Nanobody design against Hydra vulgaris zinc finger SWIM domain-containing protein 7-like

Target sequence: MEELLIISKEILMQLKSYEDEKNNSSDKVISDEFLSVLNCVFPTLLEGALDLIDSSSVTRIECPKGRSIYKVNGSMGTVYTVMGSSLYCTCPTFYYSCVKKRSHTICKHLLAVYLAHATATLKHTTLSNKDYALTLLDN

Starting nanobody, numbered sequentially along the chain: EVQLVESGGGLVQAGGSLRLSCAASGSISSNYIMGWYRQAPGKQRVVVASIFSGGSTLYSNSVKGRFTISRDNAKNTVYLQMNSLKPEDTAVYYCWLLQGAVRSYWGQGTQVTVSS

Predicted starting complex, target first:
Amino acid sequence: MEELLIISKEILMQLKSYEDEKNNSSDKVISDEFLSVLNCVFPTLLEGALDLIDSSSVTRIECPKGRSIYKVNGSMGTVYTVMGSSLYCTCPTFYYSCVKKRSHTICKHLLAVYLAHATATLKHTTLSNKDYALTLLDN
Amino acid sequence: EVQLVESGGGLVQAGGSLRLSCAASGSISSNYIMGWYRQAPGKQRVVVASIFSGGSTLYSNSVKGRFTISRDNAKNTVYLQMNSLKPEDTAVYYCWLLQGAVRSYWGQGTQVTVSS
């Protein structure tokens, strides 16, 4: 598990470094070679994460104090909260598979947040500081 | 720009070993993945092994336990030690380098042939 977590963080770092080095280009294309490596590390997550990207399901929520979280639309109207930098998600799969069983290092919602950053497909919403704080309690 | 030069391919009997080398030159970022793909006749090019700039390694299931990828950071060179070779390992082996999840560079390929 520790080795899988290390490589999970390394491959996610590749996505974050790409984001950091781009200019404002909207024409970001993650290579098929990278997707193949990503699928080797996360063999059950990639398709679902790409579906979330394709359906525009990832929203970054910000407040004037400069804080942000991510909301990811799940099935049947459910919305999950993702804390990008801490690799945390409120979904049941994260709790059972990543925390309890430790069979996985991330869930598809976490992967979708990283992919949405890299592909510039994030939706953005700004809330007041009060309303932002309330979103942290709604989970 | 990055250039990749492979060496070490050839003909070997089943059960034998080969060591492939790939030297990278040019402008290489600090955050990359290097590794090896292979393409058997009539088949798609598939990943064999990868090494991340941070040192982590990945292997396809078909080679795990038999192949070892390693890196000499001083020479920007990646090696693939191939042990217990089987006829199904016969393919053209390509070195590749990936920067920023987007930019791929490929070597020219080196033939590995494993006879029964």

All structures and binding effects described here are computed predictions, and none was measured.

1. The first step changed the nanobody by S56→G + A101→Y. In CDR2, S56 had lain against target I7 and hydrogen-bonded to target E10. In CDR3, A101 had touched target F34 and made backbone hydrogen bonds with target S31. The pair was predicted to destabilize the complex greatly, and the starting design remained the running best. No reliable binding pose emerged. Glycine lacks serine's hydroxyl and tyrosine needs much more room than alanine, so either could have been responsible.

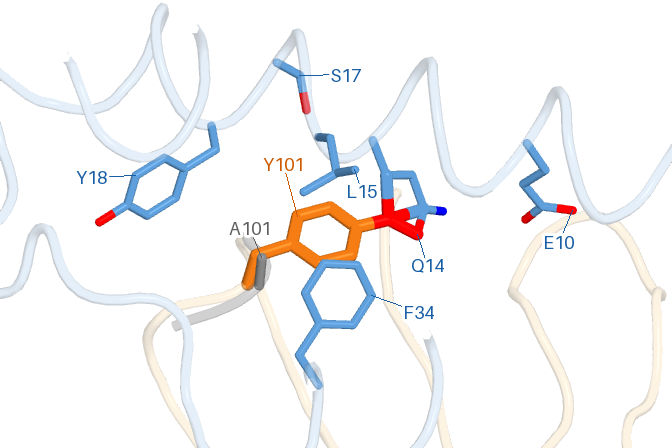
A101→Y near target Q14, L15, Y18 and F34, with the old side chain gray, the new one orange and target residues blue. In every panel, a dashed line is a polar contact in that particular model; the text counts only contacts that most of the models share.

2. Next came Y32→F + L98→I. The backbone of Y32, in CDR1, had bonded to target Q14, and L98, in CDR3, had rested on target F34. The modelled interface deteriorated sharply, and both changes were dropped. The variant could not be placed with confidence. Isoleucine branches closer to the backbone than leucine and may have fitted target F34 poorly, although the loss of the tyrosine hydroxyl could also have mattered.

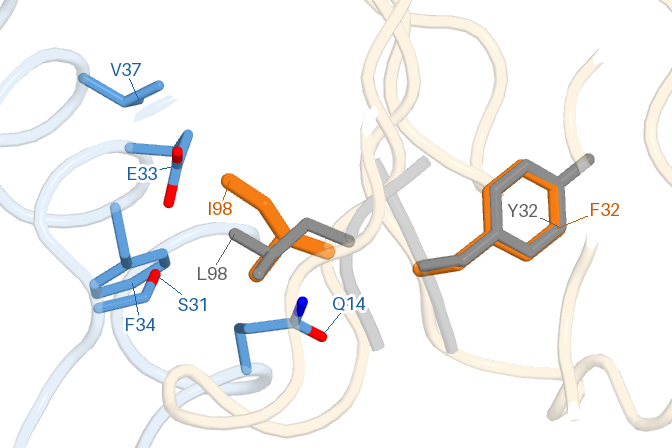
L98→I + Y32→F beside target Q14, E33, F34 and V37.

3. F52→L + S104→D altered a CDR2 ring that covered target I7, E10, I11 and V37, and a CDR3 serine that hydrogen-bonded to target E33. This was expected to hurt badly and was not kept. With no dependable pose, two explanations remained plausible: leucine covers less surface than phenylalanine, and aspartate brings a negative charge toward a glutamate.

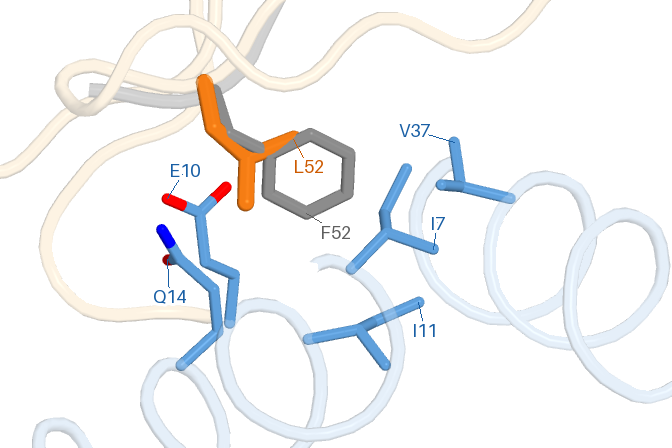
F52→L overlaid on the earlier pose, with target I7, E10, I11 and V37.

4. In I33→V + S104→T, the CDR1 isoleucine had contacted target Q14 and F34, while the serine was again the partner of target E33. The modelled interface deteriorated, so the running best stood. The variant's position was uncertain. Removing a methyl group at 33 may have loosened the packing, or adding one at 104 may have misdirected the hydroxyl.

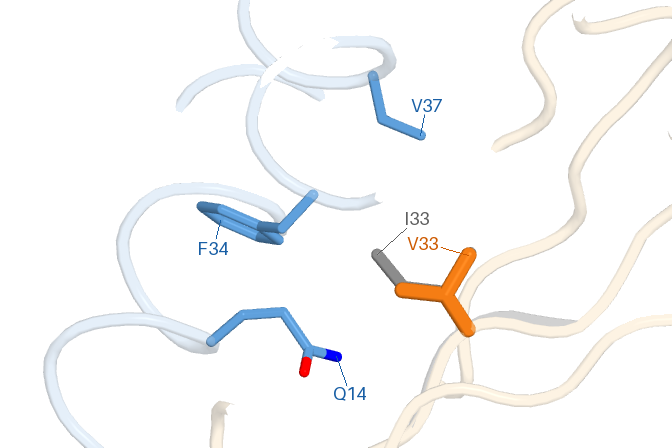
I33→V superimposed on the earlier pose, near target Q14, F34 and V37.

5. F52→L + S56→D replaced two CDR2 residues that both touched target I7 and E10. A large destabilization of the complex was predicted, and the pair was discarded. No trustworthy pose was found. Besides losing the aromatic ring, this variant exchanged a hydrogen-bond donor for a carboxylate, which would probably repel target E10.

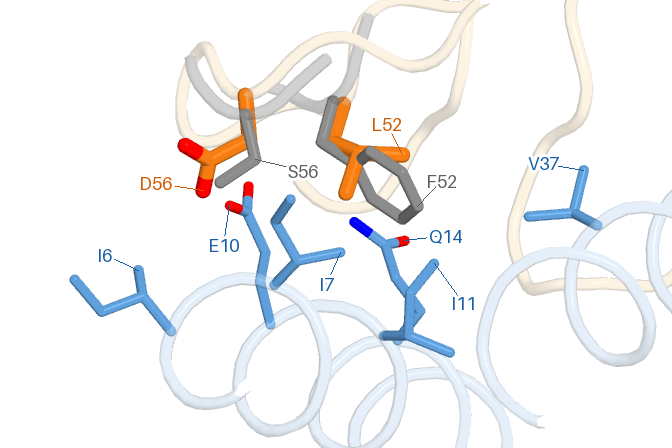
F52→L + S56→D with target I7, E10, I11 and V37.

6. The next step was T57→I + A101→I. T57, in CDR2, had only grazed target I7, and A101 had met target F34 while bonding to target S31 through the backbone. The modelled interface improved, and this variant became the running best. I57 stayed marginal, but I101 kept the backbone bonds and reached target Q14, L15, Y18, I30 and F34. Nanobody Y32 lost its bond to target Q14. Filling a largely hydrophobic hollow at 101 seemed the likeliest source of the gain, though that change was not tested alone.

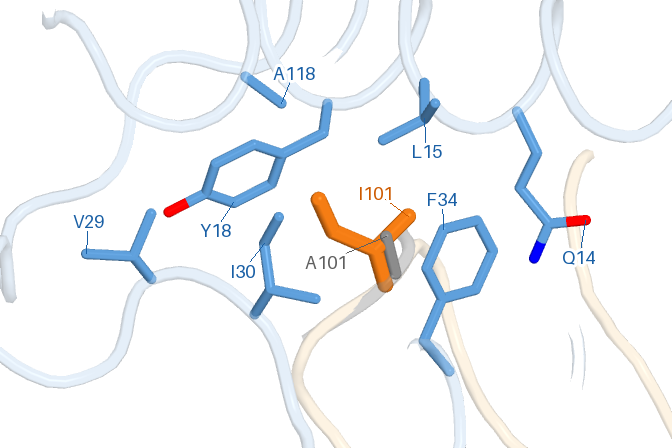
A101→I among target Q14, L15, Y18, I30 and F34.

7. S53→E + S56→F changed two CDR2 serines, the first at the fringe of target E10 and the second hydrogen-bonded to it. The changes were expected to hurt severely, and neither was retained. The prediction did not settle on a pose. Glutamate would have added like charge near target E10, while phenylalanine would have put a bulky ring where a hydroxyl had been.

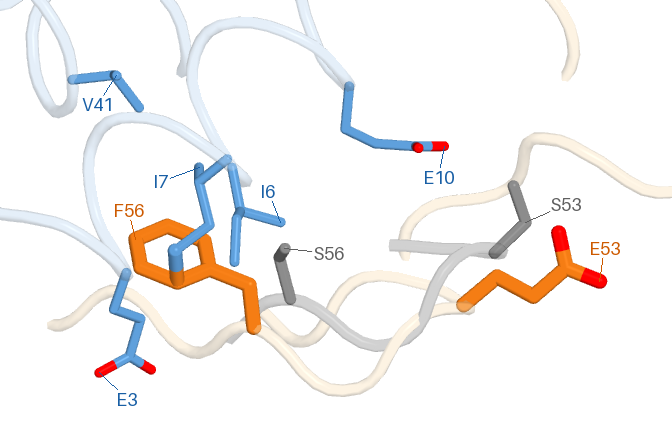
S56→F + S53→E near target I6, I7 and E10.

8. L58→V + V102→S shortened a CDR2 side chain that lay on target I7 and V41, and replaced a CDR3 valine that leaned on target Y18. Together they were predicted to stabilize the complex, and both entered the running best. V58 sat against target V37, C40 and V41, whereas S102 only brushed target N24, V29 and S31. Nanobody F52 traded target I7 for Q14, nanobody I101 traded target Q14 for A118, and framework V47 gained contact with target S36. These shifts suggested that the smaller residue at 58 let the nanobody settle differently against the target's helices.

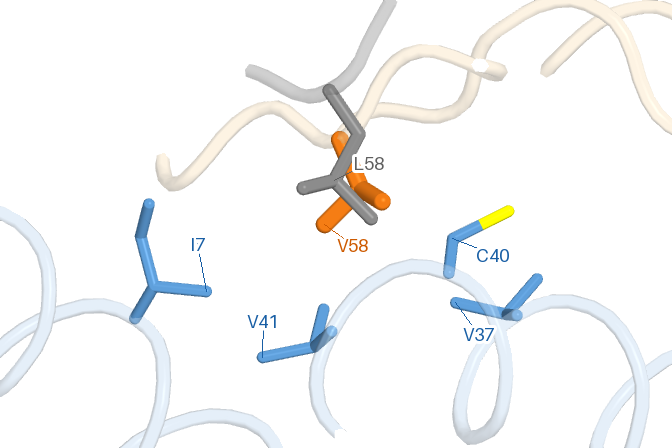
L58→V with target I7, V37, C40 and V41.

9. N31→T + S102→V followed. In CDR1, N31 had touched target S17 and bonded through its backbone to target Q14, while S102 had made little contact. The modelled interface was essentially unchanged, and the running best was retained. T31 hydrogen-bonded to target S17 in place of Q14, V102 returned to target Y18, and nanobody I101 moved from target A118 back to Q14. Restoring valine at no evident cost pointed to L58→V as the useful change in step 8, unless the two changes here offset each other.

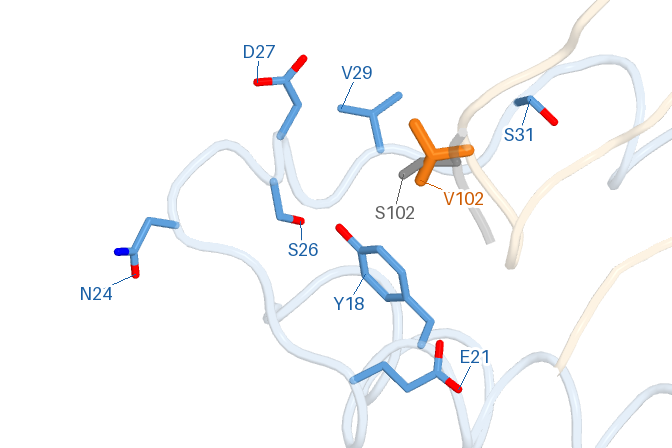
S102→V near target Y18, N24, V29 and S31.

10. L98→F + R103→N involved two CDR3 residues, the leucine resting on target F34 and the arginine just reaching target E21 and N23. The modelled interface deteriorated markedly, and the pair was set aside. No credible pose resulted. A ring at 98 may have crowded target F34, and removing the arginine may have weakened attraction to the nearby glutamate.

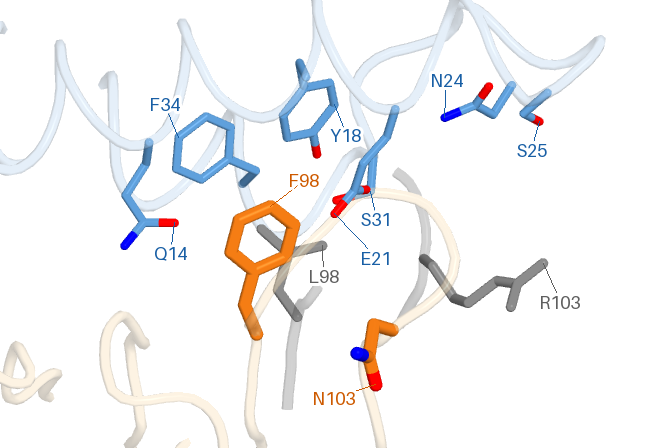
L98→F + R103→N with target Y18, E21, S31 and F34.

11. S56→P + S104→A removed the serines that hydrogen-bonded to target E10 and E33, respectively. The complex was predicted to be strongly destabilized, so the running best stayed as it was. The variant had no well-defined pose. Both hydroxyls were gone, and proline also lacks a backbone NH, so the loss of donors to the two glutamates was a reasonable explanation.

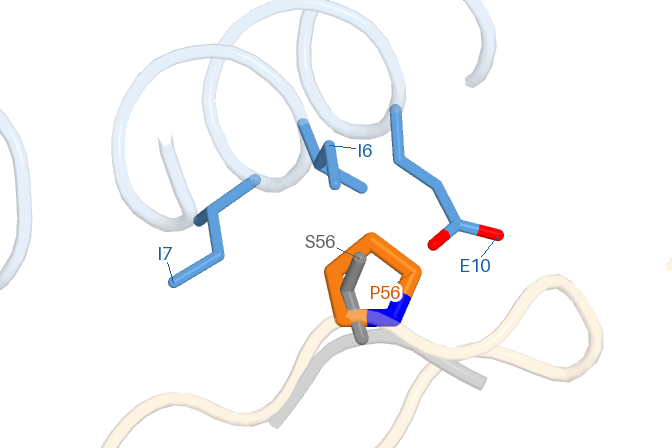
S56→P placed on the earlier pose, beside target I6, I7 and E10.

12. S53→G + V58→I changed a serine on the edge of target E10 and the valine seated on target V37, C40 and V41. This combination was expected to hurt and was not carried forward. G53 remained peripheral. I58 touched target I7, C40 and V41 but no longer V37, and nanobody F52 lost target Q14. The pattern partly resembled that seen with leucine at 58, suggesting that valine's smaller size suited the site, although added flexibility from glycine could have contributed.

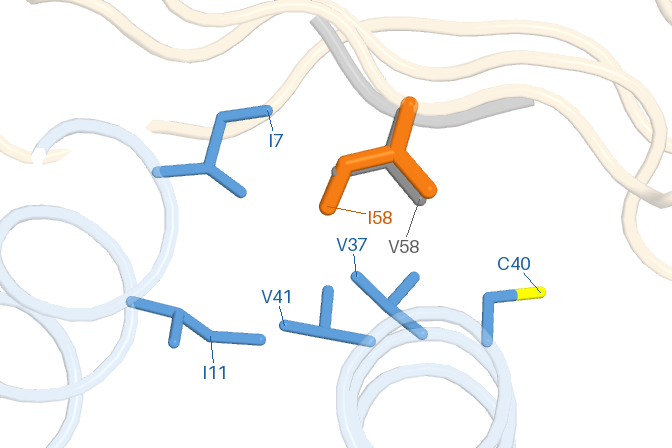
V58→I among target I7, V37, C40 and V41.

13. Both changes in N31→Y + I33→K fell in CDR1, where N31 had met target Q14 and S17, and I33 had lain on target Q14 and F34. A steep deterioration of the modelled interface followed, and the running best held. No pose could be assigned reliably. Lysine may have forced a charge against target F34, or tyrosine may have been too large at 31.

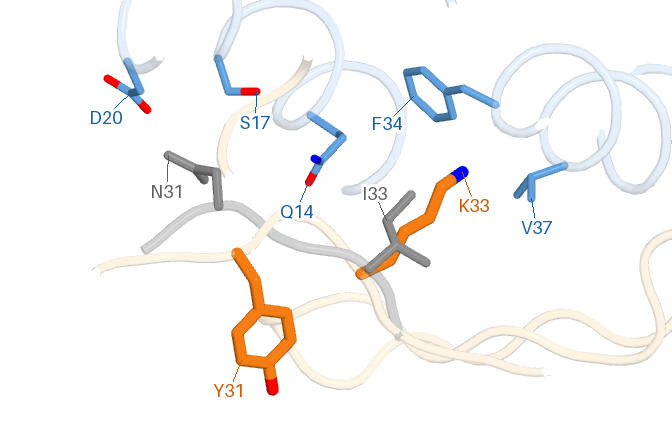
N31→Y + I33→K overlaid on the earlier pose, with target Q14, S17 and F34.

14. Y32→K + G54→A replaced a tyrosine that by now scarcely reached target Q14 and a CDR2 glycine whose backbone bonded to target E10. The pair was expected neither to help nor to hurt appreciably, and it was not adopted. K32 stayed marginal, while A54 kept the bond and added packing against target E10. Nanobody I101 gained target Q14, but nanobody F52 lost it and nanobody N31 lost target S17. Small gains and losses apparently balanced. This tolerance at 32 also made L98→I the likelier cause of the result in step 2.

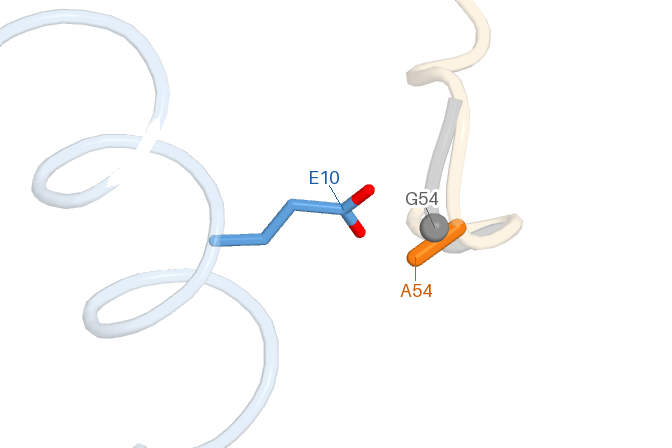
G54→A next to target E10.

15. In S56→L + G100→N, the serine had touched target I7 and hydrogen-bonded to target E10, and the CDR3 glycine had made a backbone bond to target Q14. The changes were predicted to destabilize the complex, and neither was kept. L56 lay on target I7, E10 and I11 without hydrogen bonds, and N100 touched target Y18 instead of bonding to Q14. Nanobody N31 gained a hydrogen bond to target Q14 but lost target S17, while nanobody I33 and F52 lost target Q14 and E10, respectively. The new packing probably did not repay the lost bonds.

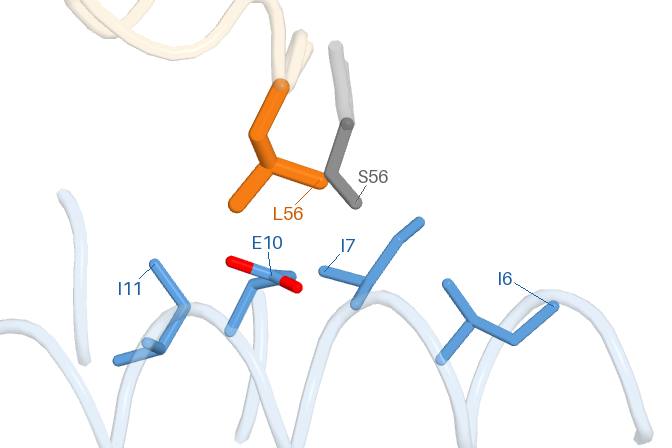
S56→L with target I6, I7, E10 and I11.

16. S56→K + I101→V altered the serine bonded to target E10 and the isoleucine nestled among target L15, I30, F34 and A118. The modelled interface deteriorated greatly, leaving the running best in place. There was no convincing pose. Although lysine complements glutamate in charge, it may have been too long to reproduce serine's close bonding, and valine may have underfilled the hollow.

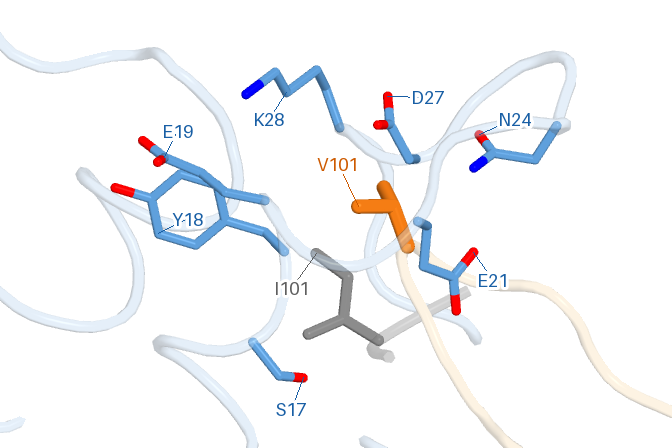
I101→V superimposed on the earlier pose, with target S17, Y18, E21 and N24.

17. G100→P + I101→G changed adjacent CDR3 residues: the glycine bonded to target Q14, and the isoleucine that filled the hollow and bonded to target S31. The pair was expected to hurt and was left behind. P100 touched target S17 and E21, while G101 only skimmed target S17, Y18 and E21, and the bonds from both positions vanished. Nanobody S102 gained packing and a hydrogen bond with target Y18, but nanobody N31, F52 and V58 each lost contact area. The loop appeared to have left its anchoring site.

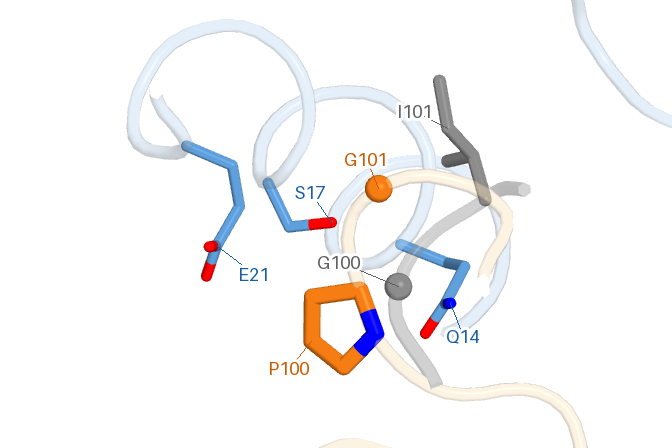
I101→G + G100→P near target Q14, S17 and E21, with the old nanobody overlaid on the new pose.

18. F52→K + S56→R replaced the ring spanning target E10, I11, Q14, F34 and V37, along with the serine bonded to target E10. The predicted destabilization was large, and the running best was unchanged. The variant lacked a reliable pose. Any attraction to target E10 was probably outweighed by the loss of aromatic packing and the difficulty of fitting two long, charged side chains.

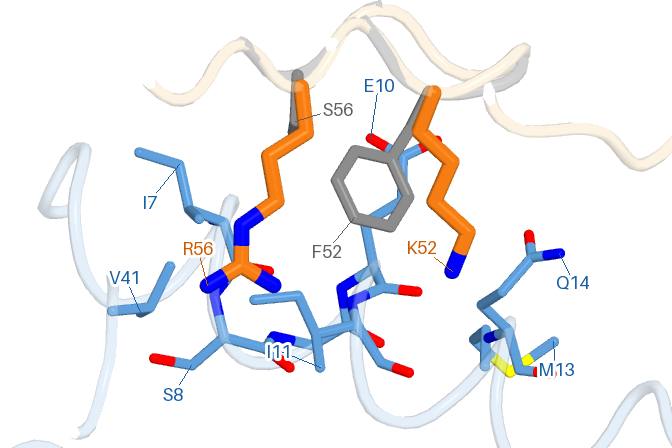
F52→K + S56→R placed on the earlier pose, with target I7, E10, I11 and Q14.

The best design overall came from step 8 and carried T57→I + L58→V + A101→I + V102→S. It was predicted to form a much more stable complex than the starting nanobody, with moderate confidence in the modelled interface.

Final nanobody: EVQLVESGGGLVQAGGSLRLSCAASGSISSNYIMGWYRQAPGKQRVVVASIFSGGSIVYSNSVKGRFTISRDNAKNTVYLQMNSLKPEDTAVYYCWLLQGISRSYWGQGTQVTVSS

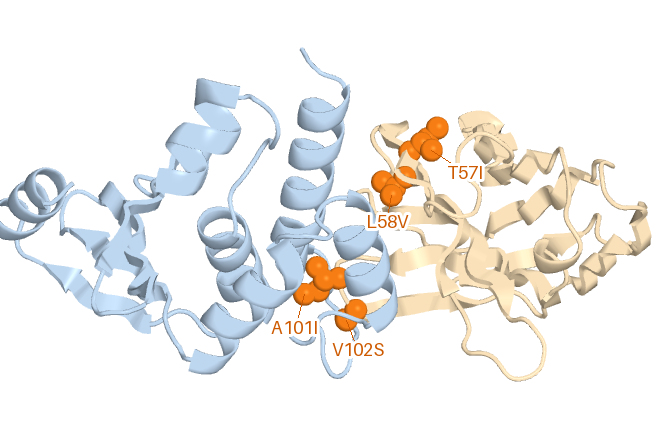
The whole final complex, with the target pale blue, the nanobody pale orange and the side chains that differ from the start as orange spheres.

Against this target, the predictions favored closely fitted hydrophobic side chains, although changes were always made in pairs and the role of each remains an inference. In the nanobody, the preferred set was isoleucine at 101 for the hollow formed by target L15, I30, F34 and A118, an aromatic ring at 52 over target I11, F34 and V37, and a compact valine at 58 against target V37, C40 and V41. Nanobody I33 and L98 completed the packing around target F34. Nanobody Y37, W96 and W106 lay against target E33 and were never varied.

The predictions also favored small hydrogen-bond donors facing the target's glutamates, with nanobody S56 at target E10 and nanobody S104 at target E33. Every variant that replaced either serine fared worse. Backbone bonds from nanobody 100 and 101 to target Q14 and S31 appeared worth preserving, while nanobody positions 31, 32, 54 and 102 tolerated some substitution. The changes to avoid, on these predictions, were acidic residues near the target's glutamates, charges at nanobody 33 or 52, proline at 56 or 100, and large rings at 56, 98 or 101.